# Interface edits in a minibinder against an AbiEii/AbiGii family toxin

## Starting design

The starting design was a 64-residue minibinder with two helices, modelled against a nucleotidyl transferase of the AbiEii/AbiGii toxin family from the Terrabacteria group. All structures and outcomes were computed, and no affinity was measured.

Target sequence: ECLVGVPAAVAVPCMTIPWQIAQKLHAVTAVLEEPKVNDRAHDLVDLQLLEGLLLDADLMPTRSACIAIFEARAQHPWPPRVATLPHWPLIYAGALEGLDHLELARTVDAAAQAVQRFVARIDRATKR

Starting binder sequence: SETEEIIKFLEEALEIVFKLQKEAYEIVQNSKDSEEIKEAEELLDILSRASTILIYYYLKYKNQ

Predicted structure:
């Protein structure tokens, strides 16, 4: 399902938007083994934007992509808990630069809550 | 108009980014080299953010 009003040259990647969401959800919620540290707070910005692009869309393709990605990676289960890390406020603030005019959460904790609600919406999607 | 020029610029930029996303995605699906797959996945993350922002502004200008 492609975004309404998007030109034909843009339409081909719309089939990958569910996979983009799934990959970012997996990455931002990953618990890494030391010494690796999860630095993916920027994905919280991207996920809020992606949700806005899918406001009225059927979420079943997104749900299917999420389940497939989380199963293929086999690191943590679907649906994930969206938590933040202590170093993320600076990363999140940097990711917001130039986007101040958009309706995005102002703090990383608010962003995590918004993304947690998005995960719940995806998980509730039913077959159409 | 200036709005039409911005829309055309955004369309051209999106075409390039989507072509690169497709190429990187094909590497992830078809490659047998784990390092090449890792590099393509990193590129896809960057391109995903770029395309998301470009789509957002494209729709904003189209809907004025």
């Amino acid at each position: 399902e492609c975004l309404v009003g998007v030109p034909a040259a843009v339409a081909v990647p719309c089939m990958t938007i569910p996979w983009q969401i799934a990959q970012k959800l997996h990455a931002v919620t990953a618990v890494l083994e030391e010494p690796k540290v999860n630095d993916r707070a920027h994905d919280l910005v991207d996920l809020q934007l992606l949700e806005g692009l899918l406001l009225d869309a059927d979420l079943m393709p997104t749900r299917s992509a999420c389940i497939a990605i989380f199963e293929a990676r086999a690191q943590h289960p679907w649906p994930p808990r969206v938590a933040t890390l202590p170093h993320w406020p600076l990363i999140y603030a940097g990711a917001l630069e130039g986007l101040d005019h958009l309706e995005l959460a102002r703090t990383v904790d608010a962003a995590a809550q918004a993304v947690q609600r998005f995960v719940a919406r995806i998980d509730r999607a039913t077959k159409r | 108009s200036e709005t039409e020029e911005i829309i055309k610029f955004l369309e051209e930029a999106l075409e390039i980014v989507f072509k690169l996303q497709k190429e990187a995605y094909e590497i992830v699906q078809n490659s047998k080299d784990s390092e090449e797959i890792k590099e393509a996945e990193e590129l896809l993350d960057i391109l995903s953010r770029a395309s998301t922002i470009l789509i957002y502004y494209y729709l904003k200008y189209k809907n004025q």

Helix 2 made most of the contacts. At its polar end, binder E41, D45 and R49 formed salt bridges with target R73, K24/R40 and D46, respectively. Further along, binder T52, I55 and Y56 covered a patch of target leucines (L49, L50, L53 and L102). Helix 1 rested against target V10 and P13.

Each trial edited the parent, meaning the best design so far, and its edits were carried forward only if the prediction improved.

## The target-facing side of helix 2

Trial 1 made R49Y+T52I, which lowered predicted affinity relative to the parent. Binder Y49 still touched target D46 but lacked arginine's salt bridge and its hydrogen bond to the target A95 backbone. Binder I52 kept the leucine contacts, so the polar losses offered the likelier explanation.

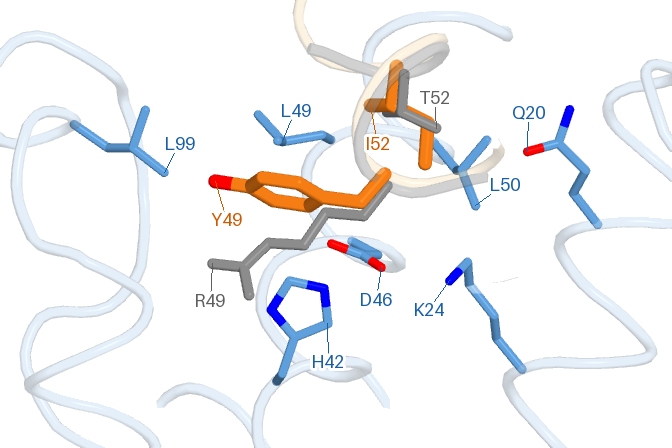
R49Y+T52I near target D46, L49 and L50, with old side chains gray, new ones orange and target residues blue. The close-ups each come from a single predicted structure, whose polar contacts are dashed; the description keeps to bonds found in a majority of the models.

The F18Y+E41K+S48D variant of trial 2 was predicted to be a weaker binder. It could not be placed reliably. Reversing the charge opposite target R73 may have hurt, as may replacing the serine that hydrogen-bonded to target Q20.

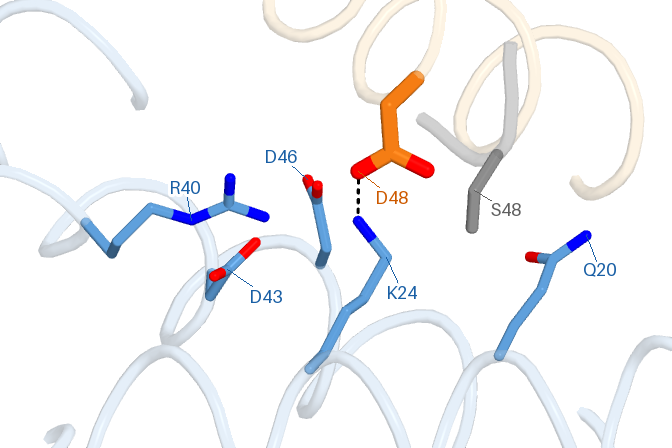
S48D near target Q20, K24 and R40.

In trial 3, the computed affinity of E41R+D45E+I55F came out far behind the parent's. No dependable pose emerged. Both acids that had paired with target K24, R40 and R73 were altered, one reversed in charge and one lengthened.

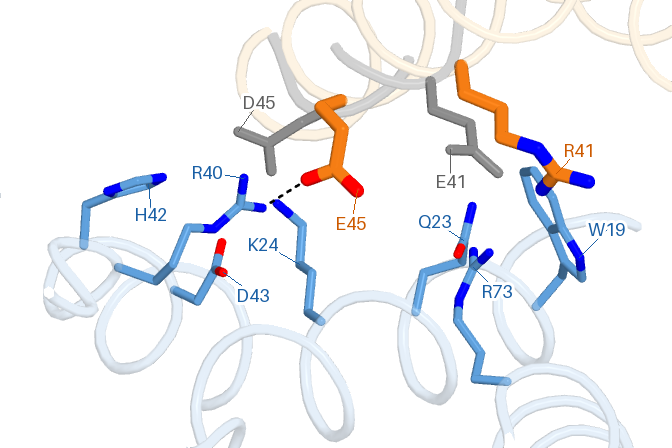
E41R+D45E near target K24, R40 and R73.

Once R49E+T52V+K60M was in the sequence, in trial 4, expected affinity was much lower. The binding mode was uncertain, but glutamate in place of binder R49 would plausibly be repelled by target D46.

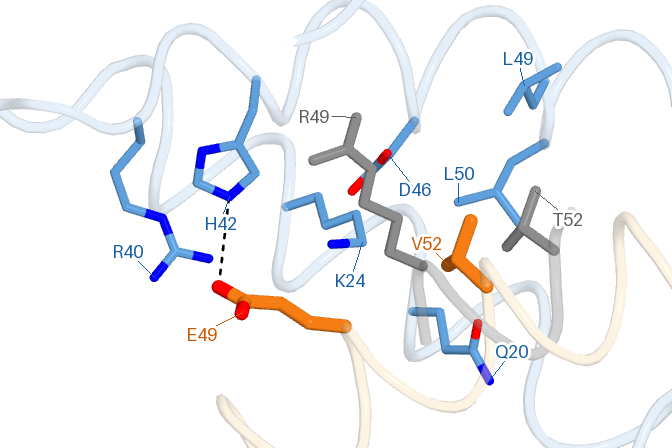
R49E+T52V near target D46, L49 and L50.

Trial 5 made S51H+I55T, which raised predicted affinity. Binder S51 had only grazed target Q20, whereas histidine lay against target M15 and Q20, hydrogen-bonding to Q20 and the M15 backbone. Binder residue 55 moved from target L53 to I17. The shifted binder gained hydrogen bonds from S48 to target K24 and from T52 to target Q20, and the new bonds apparently outweighed lost salt bridges to target K24 and R73. This variant became the parent.

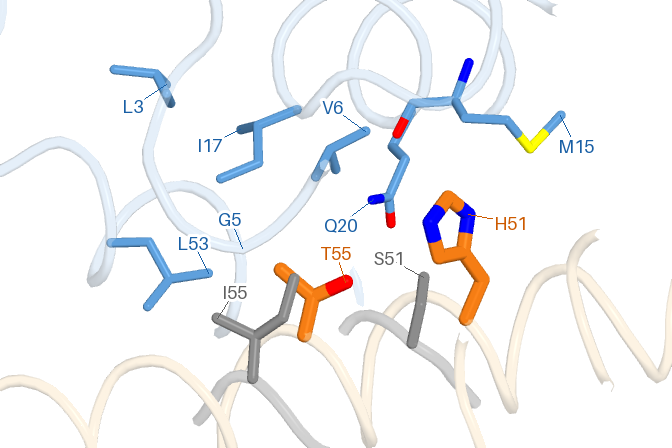
S51H+I55T near target M15, I17 and Q20.

## The flanking target loops

The I53Y+Y57M+Y58L variant of trial 6 was modelled as a much weaker binder. Methionine did not replace the hydrogen bond from binder Y57 to target H101, and the other new side chains made little contact. The pose moved, detaching binder R49 from target A95 and breaking its salt bridge.

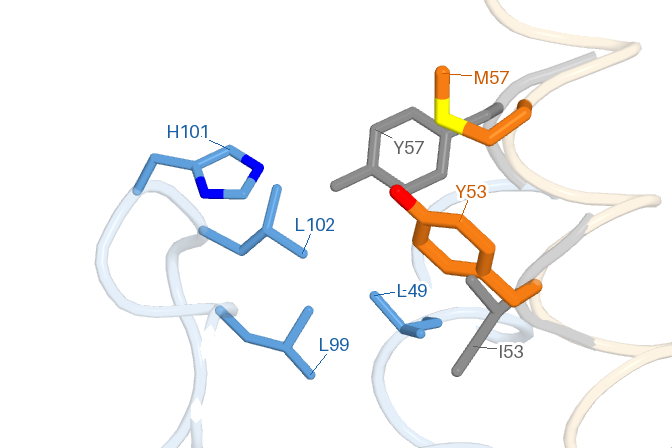
I53Y+Y57M near target L99, H101 and L102.

In trial 7, the predicted affinity of L14I+S48K+Y57W fell far behind. Binder I14 reached target P13, but W57 met target H101 without a hydrogen bond. Binder K48 bonded to target Q23 instead of K24, perhaps because the two lysines repelled each other.

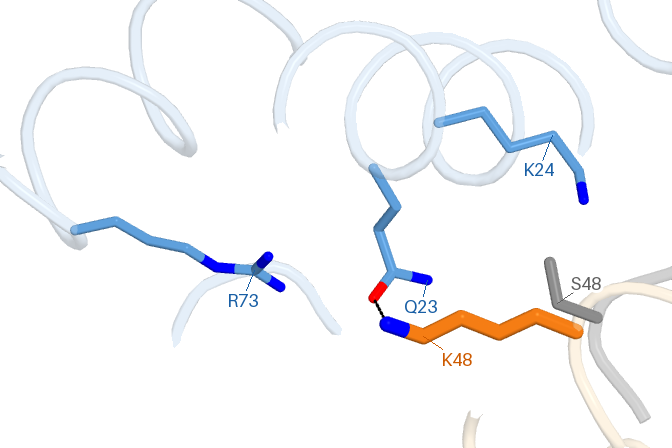
S48K near target Q23, K24 and R73.

With F18Y+K22R+L59Y in place, in trial 8, computed affinity was higher. Binder Y59 kept the contact with target L53 and also reached I17, a possible benefit of its larger ring. Binder Y18 gave up packing against target V10 and M15 and, like R22, only brushed the target. All three edits were carried forward, their separate effects unknown.

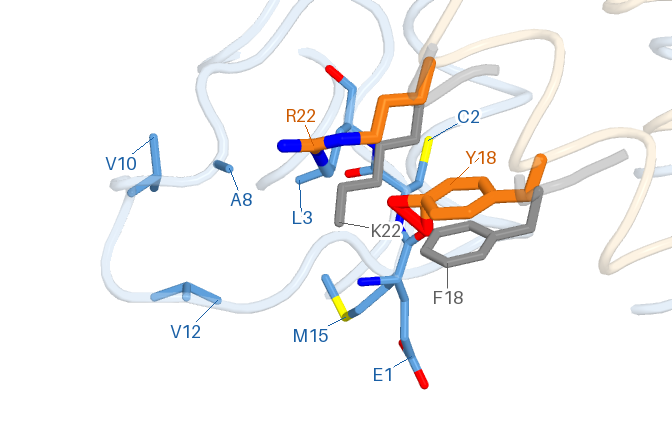
F18Y+K22R near target L3, A8, V10 and M15.

## The polar center around target K24 and D46

Trial 9 made S48D+R49H, which lowered predicted affinity. Binder residue 48 kept only a backbone hydrogen bond with target K24, while H49 offered target D46 a hydrogen bond in place of a salt bridge. Binder T52 also lost contacts with target Q20 and L49.

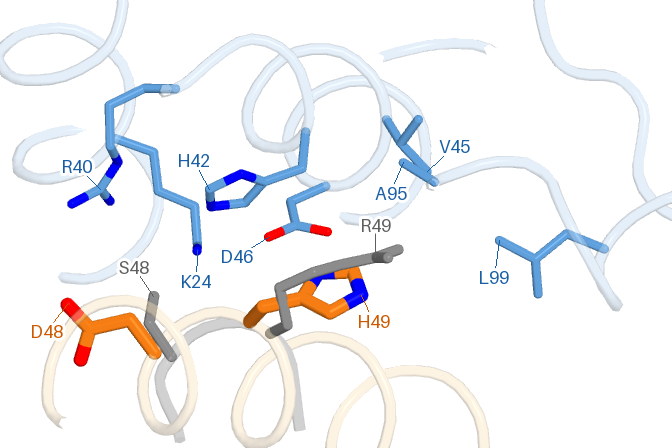
S48D+R49H near target K24, H42 and D46.

The I37V+E42K+S48D variant of trial 10 was predicted to bind more weakly. Binder positions 37 and 42 had no stable target contact before or after. Binder D48 lost serine's hydrogen bonds with target K24 without forming a salt bridge, and binder H51 lost its bond to target Q20.

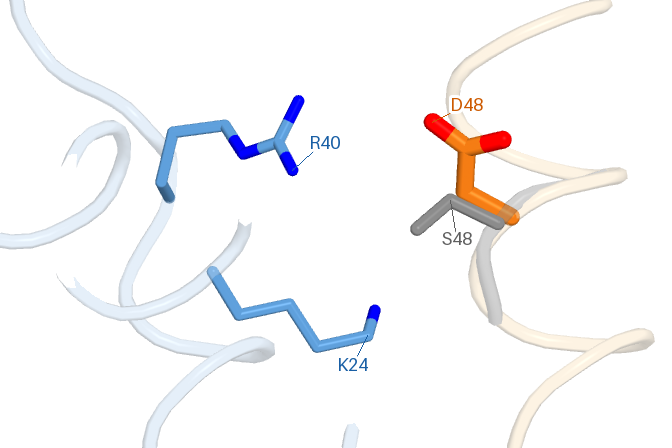
S48D near target K24 and R40.

In trial 11, the modelled affinity of S48F+T55H+Y56M came out far behind. Binder F48 lay across target M15, Q20 and K24, but the hydrogen bonds from binder positions 48, 51 and 55 disappeared. Nonpolar bulk seemed a poor substitute on this polar surface.

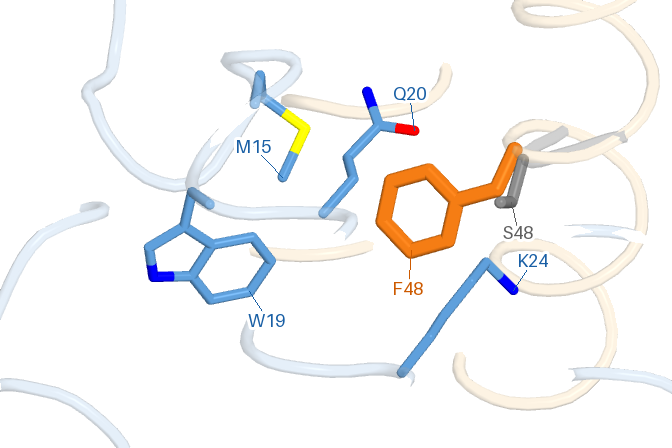
S48F near target M15, Q20 and K24, with the old binder laid onto the new pose.

Once trial 12 introduced S48N+H51V+T55I, expected affinity was much lower. Binder N48 only skimmed target K24, and the nonpolar V51 and I55 could not hydrogen-bond to target Q20, which probably left both target residues short of partners.

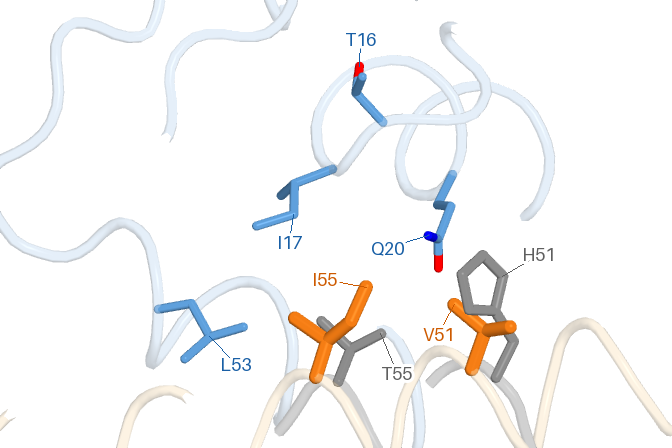
H51V+T55I near target I17, Q20 and L53.

Trial 13 made Q21M+S48D+R49H, which raised predicted affinity and gave the next parent. In a shifted pose, binder D48 formed salt bridges with target K24 and R40 and a hydrogen bond to H42, despite the nearby target acids D43 and D46. Binder H49 nestled against target H42, V45 and A95, bonding to D46 and the A95 backbone. Binder T52 also bonded to target D46, while binder H51 left target Q20.

Only Q21M distinguished this variant from trial 9, so it made the difference in this background. Binder M21 had no steady target contact, however, and the contacts did not explain its effect.

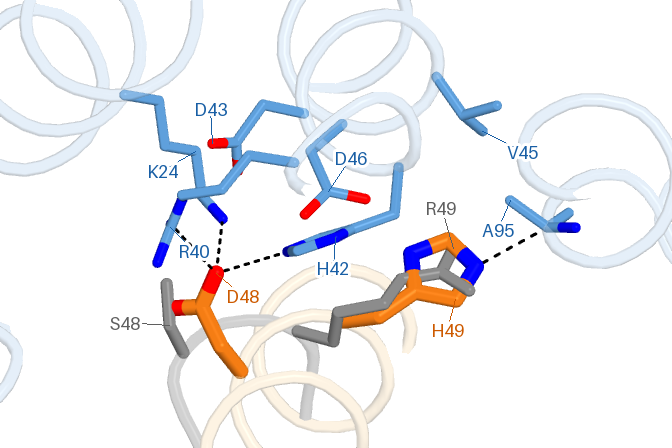
S48D+R49H near target K24, R40, H42 and D46.

The Y25A+D48E+Y56W variant of trial 14 was computed to be a weaker binder. Binder E48 kept the bridge to target R40 but lost K24 and H42, suggesting that length mattered as well as charge. Binder A25 lost tyrosine's contact with target V10, while binder W56 retained the leucine contacts.

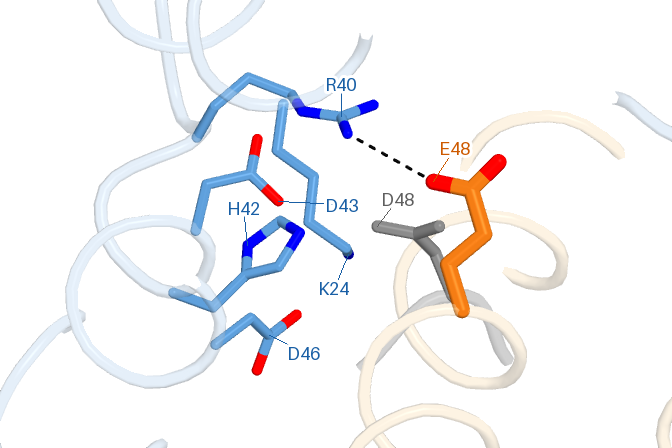
D48E near target K24, R40 and H42.

In trial 15, the predicted affinity of Y18L+D48W+H49N trailed the parent's by a wide margin. No reliable placement was found. Tryptophan could not have kept the salt bridges to target K24 and R40, though the other edits may also have contributed.

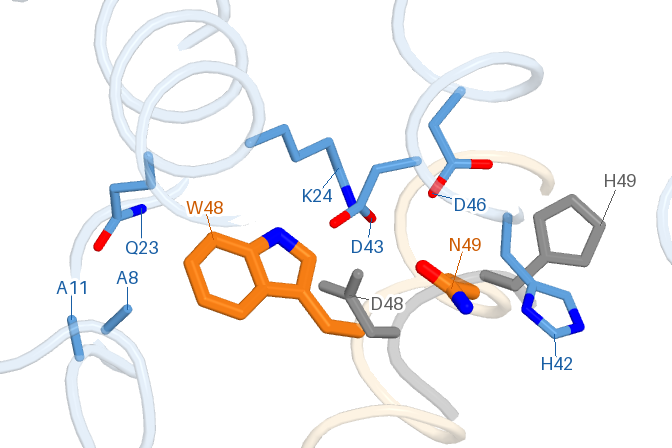
D48W+H49N near target K24, H42 and D46.

With T52E+Y56F+Y57L in the sequence, in trial 16, expected affinity was much lower. The pose was unresolved. The edits removed hydroxyls that had bonded to target K24, D46 and H101, and binder E52 may have been repelled by target D46.

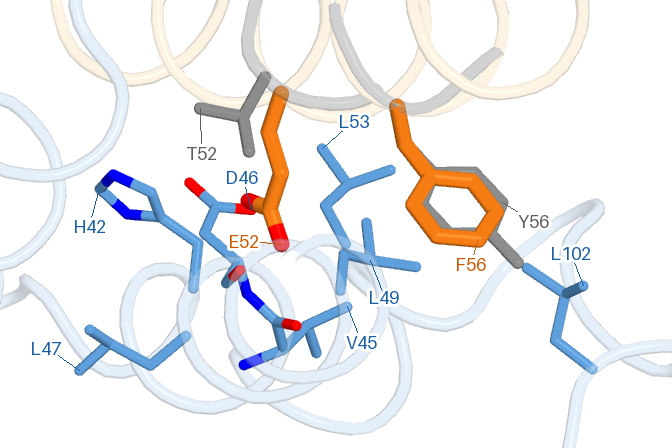
T52E+Y56F near target D46, L49 and L53, with the variant laid onto the earlier design's pose.

## Target H42 and the leucine patch

Trial 17 made E2S+D45L+Y59Q, which raised predicted affinity, and all three edits were kept. Binder L45 stayed against target H42 but gave up a salt bridge to R40. With binder D48 already pairing with that arginine, removing an acid may have eased charge crowding. Binder Q59 kept target L53 but lost I17, and binder S2 had no stable contact.

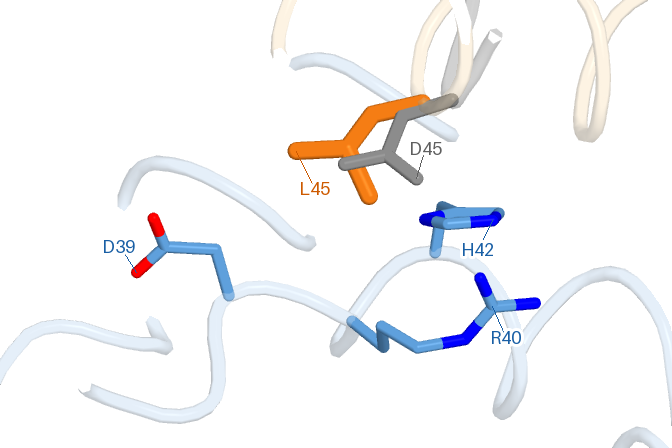
D45L near target D39, R40 and H42.

The E11F+I53N+Y56I variant of trial 18 was predicted to be a much weaker binder. Binder I56 exchanged target L102 for L50, and the pose shifted, breaking the bond from binder Y57 to target H101. The other edited positions made little contact, although asparagine could have destabilized the helix.

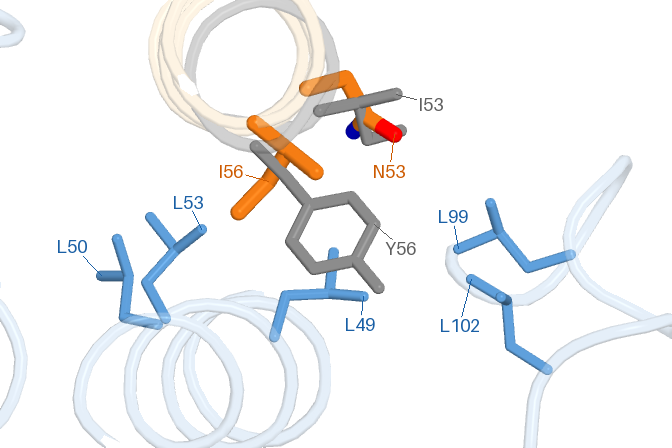
I53N+Y56I near target L49, L50, L53 and L102.

In trial 19, the computed affinity of L14H+L45I+Y57R came out behind. Binder I45 still met target H42, and binder position 14 remained without steady contact. The clearest loss was the hydrogen bond to target H101, which arginine did not replace.

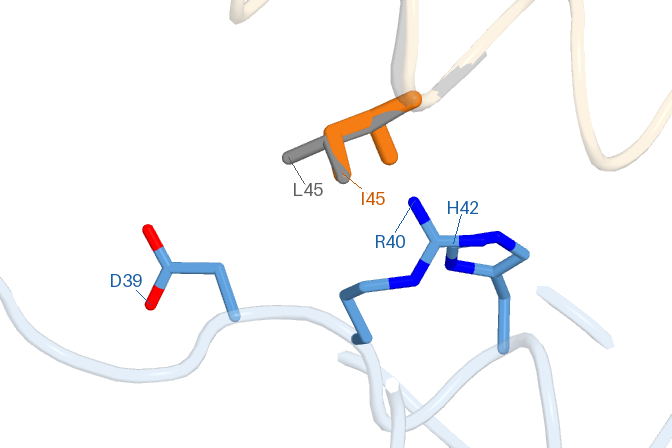
L45I near target D39, R40 and H42.

## The whole interface

The best design came from trial 17 and was predicted to bind far better than the start, with a confidently modelled interface. It carried E2S+F18Y+Q21M+K22R+D45L+S48D+R49H+S51H+I55T+L59Q.

Final binder sequence: SSTEEIIKFLEEALEIVYKLMREAYEIVQNSKDSEEIKEAEELLLILDHAHTILTYYYQKYKNQ

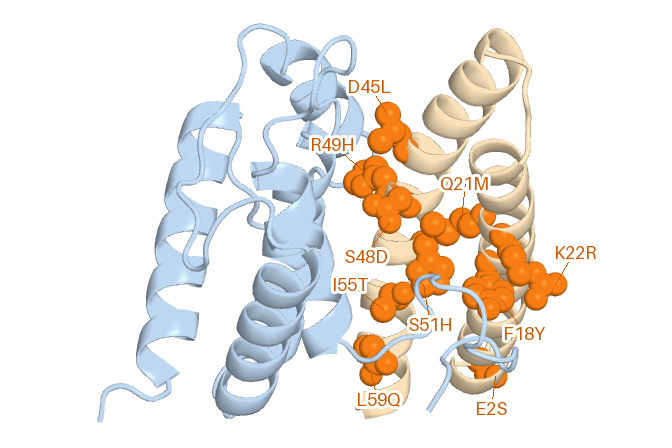
The final complex, with the target pale blue, the binder pale orange and side chains that differ from the start as orange spheres.

The predictions favored a compact polar center on the binder: aspartate at 48 for target K24, R40 and H42, histidine at 49 for target D46 and the A95 backbone, and threonine at 52 between target K24 and D46. The D48/H49 pair helped only alongside binder M21, which in the final model joined Y18 and H51 against target P13. Around this center, the favored design placed leucine at 45 against target H42, tyrosine at 56 across the target leucines, Q59 and K60 against target L53, and tyrosine at 57 to hydrogen-bond with target H101.

The predictions disfavored variants with long or bulky side chains at binder position 48, glutamate at 49 or 52, or any tested replacement of Y56 or Y57. Because edits came in groups, these preferences for single positions remained inferences.